# Side-chain changes in a minibinder against cellulose synthase subunit D

The most distinctive residue at this site is a glycine just past the end of a target helix, where the lack of a side chain leaves the backbone open to a partner. The target is cellulose synthase subunit D from Novosphingobium, and the binder is a 92-residue miniprotein. Every structure here, and every verdict on whether binding goes up, goes down or holds steady, comes from computation rather than measurement.

Target sequence: MKMQAFPQARQNAGEVGVGGLALLALSTAAEVCEGVPEEQARGFFHAIGKRMGALEPLEGVNDASVLRARINAFWQALDWGEVDLAVGKDSIIVEHRDLPNNIAADSEGHWAMMLLAVLEGAYDGWFRVLGSGPALTTTAQWKGNTVELRHGR

Starting binder: GLKEFVKELIELLESEGFDKEVVDFVEDLAKKYAGEYPDDNDSEQTKIEILKKVYVKVQAQAKKDPKNKKALEEAADVLFLEVMILVEKDDQ

The two are predicted to dock like this:
Amino acid sequence: MKMQAFPQARQNAGEVGVGGLALLALSTAAEVCEGVPEEQARGFFHAIGKRMGALEPLEGVNDASVLRARINAFWQALDWGEVDLAVGKDSIIVEHRDLPNNIAADSEGHWAMMLLAVLEGAYDGWFRVLGSGPALTTTAQWKGNTVELRHGR
Amino acid sequence: GLKEFVKELIELLESEGFDKEVVDFVEDLAKKYAGEYPDDNDSEQTKIEILKKVYVKVQAQAKKDPKNKKALEEAADVLFLEVMILVEKDDQ
């Protein structure tokens, strides 16, 4: 047991200690969302998502099964669920399931909005590395407990 | 074959409403790179290789043709989506 980082700062050290990073992230999301207009907050989280996605540079991927595997390995390493991809004429559709969205302290929806913007940034960055140009856009929305993300025209 | 593939690609660009200058530029590139292969070598992988060569040149042209920059960028994105369609199809 770590004496100074956990028990003195938290009432339920075992429970709070496991959740300390999540609480910090939620508090950061809340502070940003309440401190600036929504568009600016989304831009900030989008940039964070792009930075996170850059940790897995998808350069030179020519195989859809490899693409799916690498994206899924990245999210699974973060415990951020799993992903299906479908490519259509006008867009690439991503379905992202089992994200950590059921956080009891997120009564204002700040975490959920942050996740959408972070995912938009990560996928936008990945598709640009794969060759997507500036005319294609990346937008995400909650569909129940799944995020549906569209990269396209 | 590859001649039919090029024809289908050009029909797609025409259906998207690109002007003749842009369509002709893509067509010339597509015919050039398709010509590097036998016509009956029309696998998904060969088509992907052709499209990637075309789209690289279209993106490069957009950087040095301010008049057509936006249209060339949009054409490159259509080509990118076609590459991704073929990549998915080749895996299945």

That glycine is target G131. In the starting model, binder helix 4 makes most of the contacts, running from the target's G131 to L136 loop, past its V87 to I92 segment, to its N62 to R68 stretch. Binder helix 3 adds K52 and Y55, and E16 on helix 1 forms a salt bridge with target R153. Each round is built on, and compared with, the working design, meaning the best one so far.

## Round 1: D91M

D91M is predicted to leave binding about the same, and the working design keeps its aspartate. Binder D91, at the end of helix 4, rests against target A64 and S65 and hydrogen bonds to the S65 backbone, but it also lies near the negative charge of target D63.

Methionine keeps the packing and sheds both the repulsion and the hydrogen bond. Elsewhere, binder Y55 and Q59 gain hydrogen bonds to the target backbone, while binder E88 loses its salt bridge with target R68. The gains and losses may simply cancel.

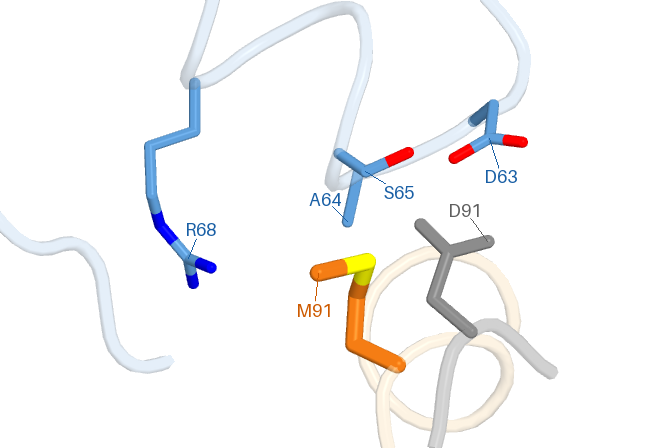
D91M beside target D63, A64, S65 and R68, with the old side chain in gray, the new one in orange and target residues in blue. Dashes in these pictures mark polar contacts in a single prediction; the description keeps to bonds found in a majority of the models.

## Round 2: F80V

F80V underperforms badly in silico and is dropped. Binder F80, midway along helix 4, nestles among target I92, L130, G131, S132 and L136, a patch of aliphatic side chains and accessible backbone that suits a flat, nonpolar ring.

The valine variant cannot be placed reliably on the target, so it has no contacts to compare. The likely problem is that a short, branched side chain leaves much of the patch uncovered.

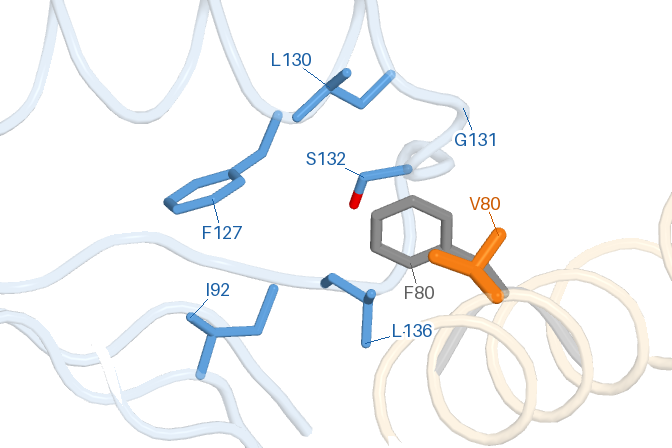
F80V laid onto the earlier design's pose, among target I92, F127, L130, G131, S132 and L136.

## Round 3: L81K + V87L

Together, L81K + V87L are predicted to impair binding severely, and neither is kept. Both positions are on helix 4. Binder L81 lies against target D90, S91, L136 and R153, while binder V87 meets target N62, D63 and A64.

No dependable binding arrangement emerges for the variant. Lysine would bring a positive charge close to target R153 and the nonpolar L136, which could be costly, but the effects of the two changes cannot be separated.

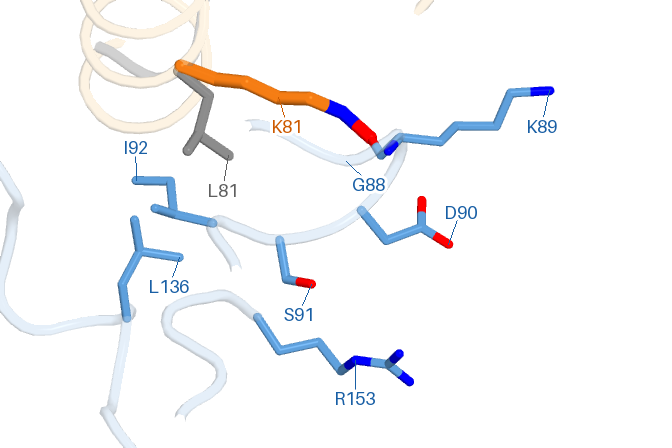
L81K with the target's G88 to I92 segment, L136 and R153.

## Round 4: L81S + Q92Y

L81S + Q92Y is computed to be highly unfavorable, so the working design stands. Serine removes most of the hydrocarbon that binder L81 presents to target D90, S91 and L136. Binder Q92, the last residue of the chain, has no lasting contact with the target to begin with.

That makes position 81 the more natural suspect, although the variant's placement is uncertain and this pair alone cannot clear the tyrosine.

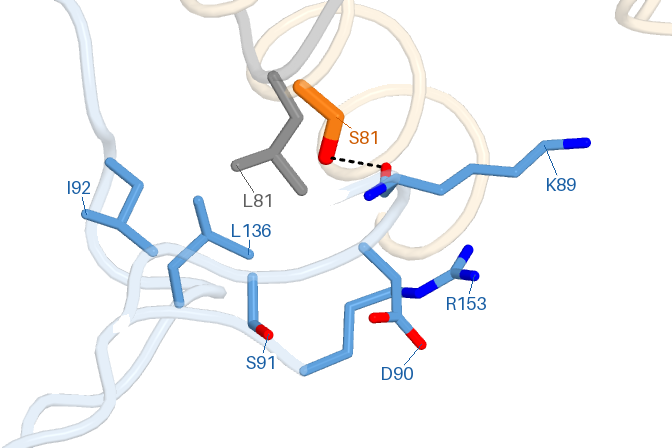
L81S near target K89, D90, S91, I92, L136 and R153.

## Round 5: F80P

F80P is predicted to diminish binding sharply and is discarded. The modelled complex is again too uncertain to read. Proline cannot span the surface from target I92 to L130 and L136 as the ring does, and it lacks the backbone NH needed within a helix. Lost packing is probably compounded by a distortion of helix 4.

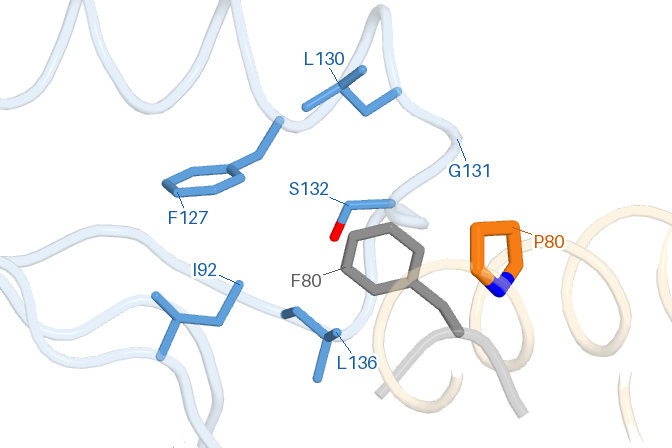
F80P surrounded by target I92, F127, L130, G131, S132 and L136.

## Round 6: Q59L + L81M

The Q59L + L81M variant underperforms in silico and is not carried forward. Binder Q59, on helix 3, only grazes target G131, and leucine would remove its ability to hydrogen bond there. At binder position 81, methionine stays nonpolar but replaces a compact branch with a longer, more flexible chain.

Either change could be responsible, and there is no trustworthy model of the complex to decide between them.

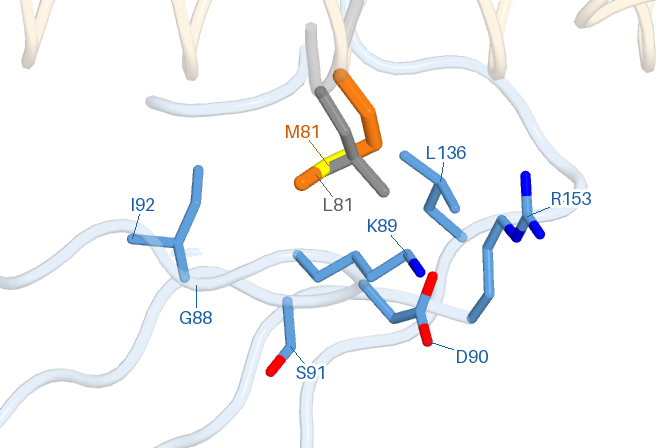
L81M alongside target G88 to I92, L136 and R153.

## Round 7: V87M

V87M is predicted to boost binding greatly, and it enters the working design. Binder V87 touches target N62, D63 and A64. Methionine keeps those neighbors and extends to target V61.

Hydrogen bonds to the target backbone also appear, from binder Q45 to N62, binder K52 to V61 and binder Y55 to L130, although binder I85 loses contact with target V87. A long, flexible side chain plausibly follows the target's V61 to D63 loop more closely and helps helix 3 settle beside it.

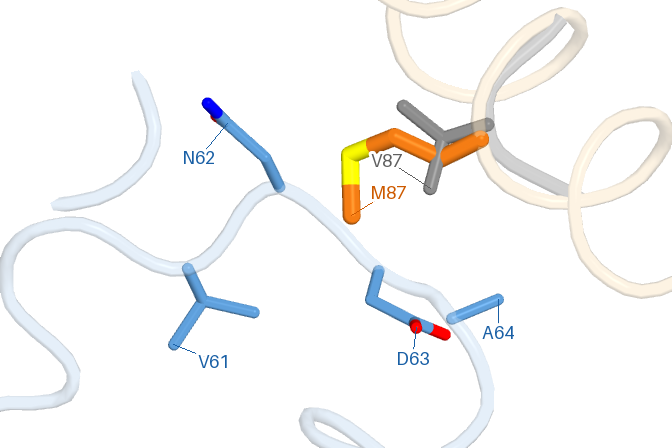
V87M next to target V61, N62, D63 and A64.

## Round 8: K52A

K52A is computed to be strongly unfavorable, so the lysine stays. From helix 3, binder K52 hydrogen bonds to target N62 and to the backbone of target V61. Alanine has neither the reach nor the donor group, and it makes no persistent contact.

The hydrogen bonds from binder Q45 and Q59 disappear too, and binder Y55 switches from the backbone of target L130 to that of G131. This suggests that the lysine helps position helix 3 as a whole.

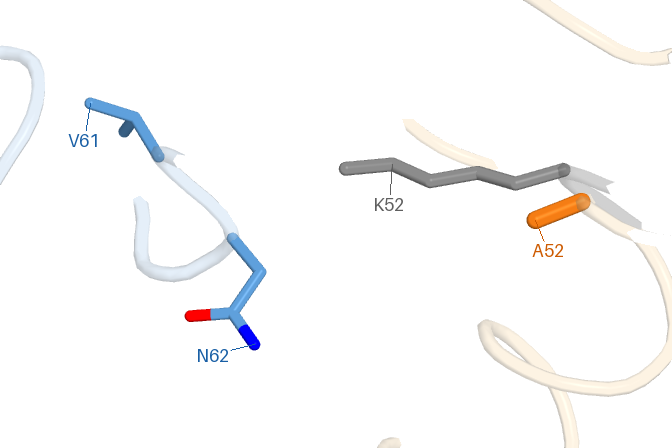
K52A with target V61 and N62.

## Round 9: L81S

On its own, L81S underperforms by a wide margin in silico, and leucine is retained. In the working design, binder L81 contacts target D90, S91, I92, L136 and R153, whereas serine merely brushes target K89. The salt bridge from binder E16 to target R153 goes as well, along with hydrogen bonds from binder D77 and E88 to the backbone of target A135 and V87.

New contacts near target N62 and A64 evidently do not compensate. The serine could therefore account for round 4 without Q92Y, though the background here is different.

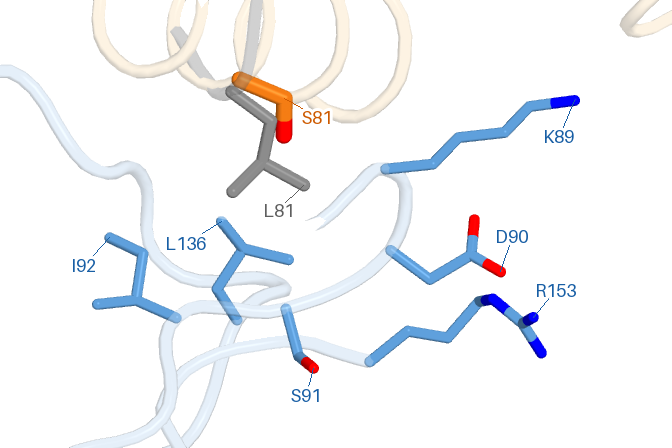
L81S beside the target's K89 to I92 stretch, L136 and R153.

## Round 10: I85Y + M87A

I85Y + M87A is predicted to impair binding heavily, and both changes are rejected. Binder I85 sits against target G88, while the bulkier tyrosine only skims target V87 and G88. Alanine at binder position 87 gives up target V61 and N62 and keeps just a faint touch on D63 and A64.

The backbone hydrogen bonds that arrived with M87 also vanish. That points toward the missing methionine, but I85Y may share the blame.

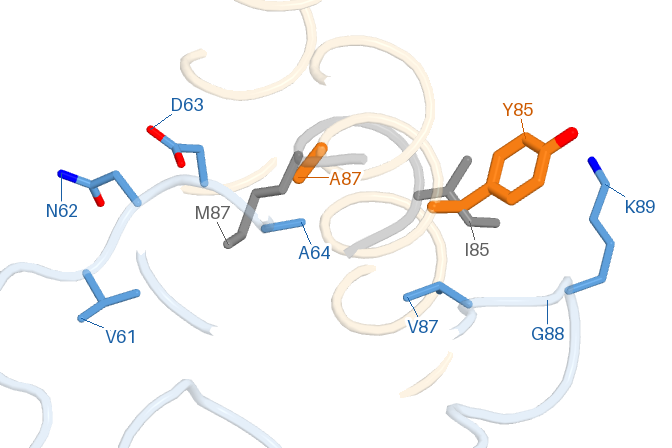
I85Y + M87A with target V61 to A64 and V87 to K89.

## Round 11: E73Y

E73Y outperforms the working design in silico and is adopted. Binder position 73, early in helix 4, contacts target P134 both before and after, and the rest of the interface is unchanged.

The contact pattern alone does not explain the gain. Aromatic rings often stack well on proline, so tyrosine may make better use of this neighbor than a charged glutamate can.

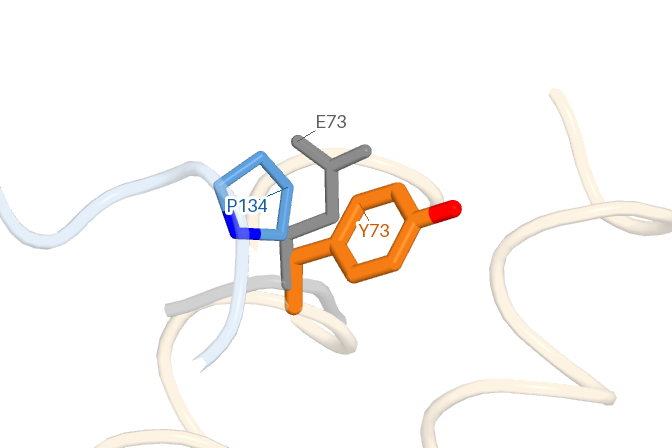
E73Y beside target P134.

## Round 12: M87H

M87H is predicted to diminish binding substantially, so methionine remains. Histidine still lies against target N62, D63 and A64, and even adds a hydrogen bond to the N62 backbone, but it no longer reaches V61. Binder Q45 and K52 lose their bonds to the backbone of that loop, and binder E88 loses its salt bridge with target R68.

Taken with valine and alanine, this suggests that the position needs flexible, nonpolar length, which a rigid polar ring does not supply.

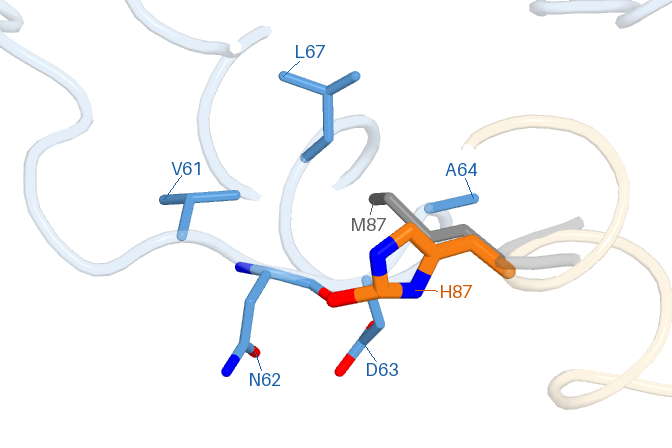
M87H among target V61, N62, D63, A64 and L67.

## Round 13: Y55R + D91S

Y55R + D91S is computed to be favorable, and both changes join the working design. On helix 3, arginine keeps the tyrosine's contact with target G131 but hydrogen bonds to the backbone of G131 instead of L130.

Serine at binder position 91 removes a negative charge near target D63 and retains contact with A64. It gives up the aspartate's hydrogen bonds to the A64 and S65 backbone and its salt bridge with target R68. Meanwhile, binder F80 gains target F127, but binder L81 and E88 lose target L136 and V87, respectively.

Neither change can take the credit alone. D91M removes the same charge with no predicted benefit, so relief of repulsion is unlikely to be the whole explanation.

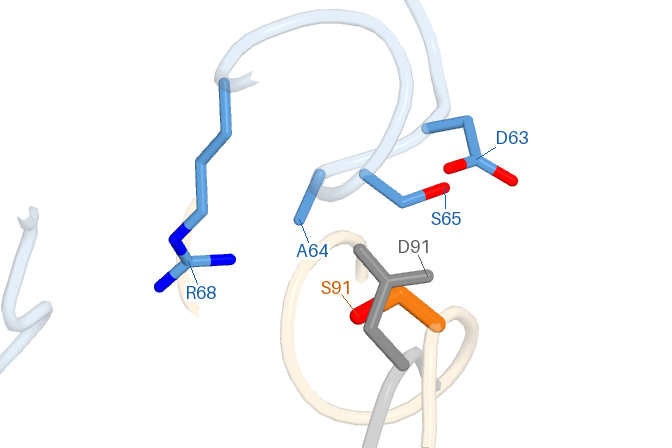
D91S near target D63, A64, S65 and R68.

## Round 14: R55S

With R55S the design underperforms in silico, and arginine is kept. Binder R55 both lies against target G131 and donates a hydrogen bond to its backbone, while serine hardly reaches it. Binder L81 and I85 also lose touch with target I92 and G88.

Tyrosine and arginine both bond to the target backbone from this position, so serine's shortcoming is probably its length.

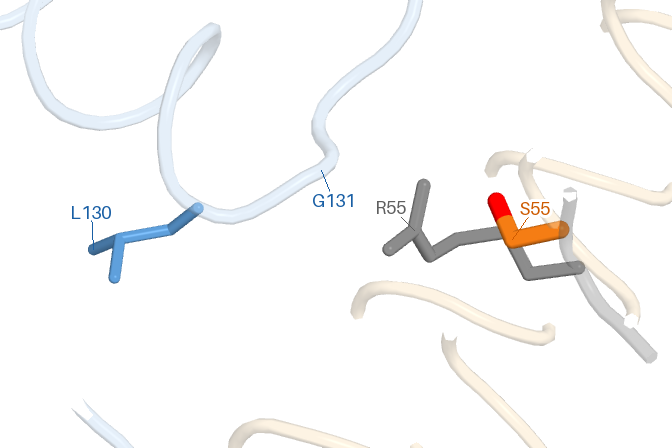
R55S with target L130 and G131.

## Round 15: D90V

D90V is predicted to improve binding and is carried forward. Binder D90, near the end of helix 4, places its carboxylate close to that of target D63. Valine instead packs against D63, so the likely benefit is an exchange of repulsion for contact.

Binder M87 also gains contact with target L67 and a backbone-to-backbone hydrogen bond with A64, and binder F80 reaches target H151. These gains appear to outweigh contacts lost by binder Q45, L81 and I85.

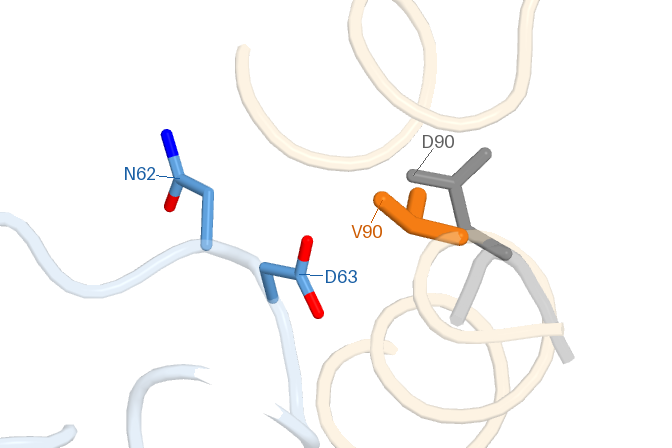
D90V next to target N62 and D63.

## Round 16: F80G

F80G is computed to be very unfavorable, leaving the working design unchanged. Binder F80 by now contacts target I92, F127, L130, G131, S132, L136 and H151. Glycine retains only a marginal contact with G131.

It presumably leaves the hydrophobic patch vacant and may also loosen helix 4. As with valine and proline, a smaller residue does not stand in for the ring.

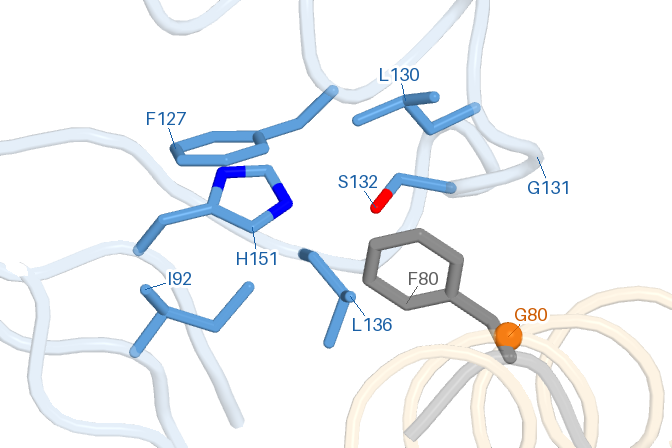
F80G amid target I92, F127, L130, G131, S132, L136 and H151.

## The resulting design

The best design overall carries Y55R + E73Y + V87M + D90V + D91S. It far outperforms the starting binder in silico, and its interface is predicted with confidence.

Final binder: GLKEFVKELIELLESEGFDKEVVDFVEDLAKKYAGEYPDDNDSEQTKIEILKKVRVKVQAQAKKDPKNKKALYEAADVLFLEVMILMEKVSQ

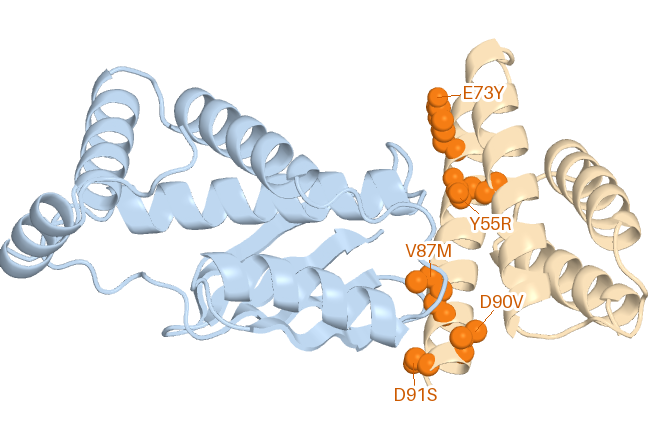
The whole final complex, with the target in pale blue, the binder in pale orange and side chains that differ from the start as orange spheres.

## What this target wants from a binder

The predictions favor a nonpolar face on helix 4. Binder F80 fills the patch around target I92, L130 and L136, binder L81 covers target D90 and S91, and the long, flexible binder M87 reaches target V61. Toward the ends of that face, they favor tyrosine at binder position 73 against target P134 and an uncharged valine at position 90 beside target D63.

On helix 3, the models prefer long hydrogen-bond donors that reach exposed backbone, with binder K52 at target V61 and binder R55 at target G131. Binder position 91 looks more tolerant, and the value of its serine cannot be separated from that of R55.

The predictions argue against shrinking binder positions 52, 55, 80 or 81, putting a short or polar side chain at 87, introducing proline or glycine at 80, and leaving an acidic residue at 90 facing target D63.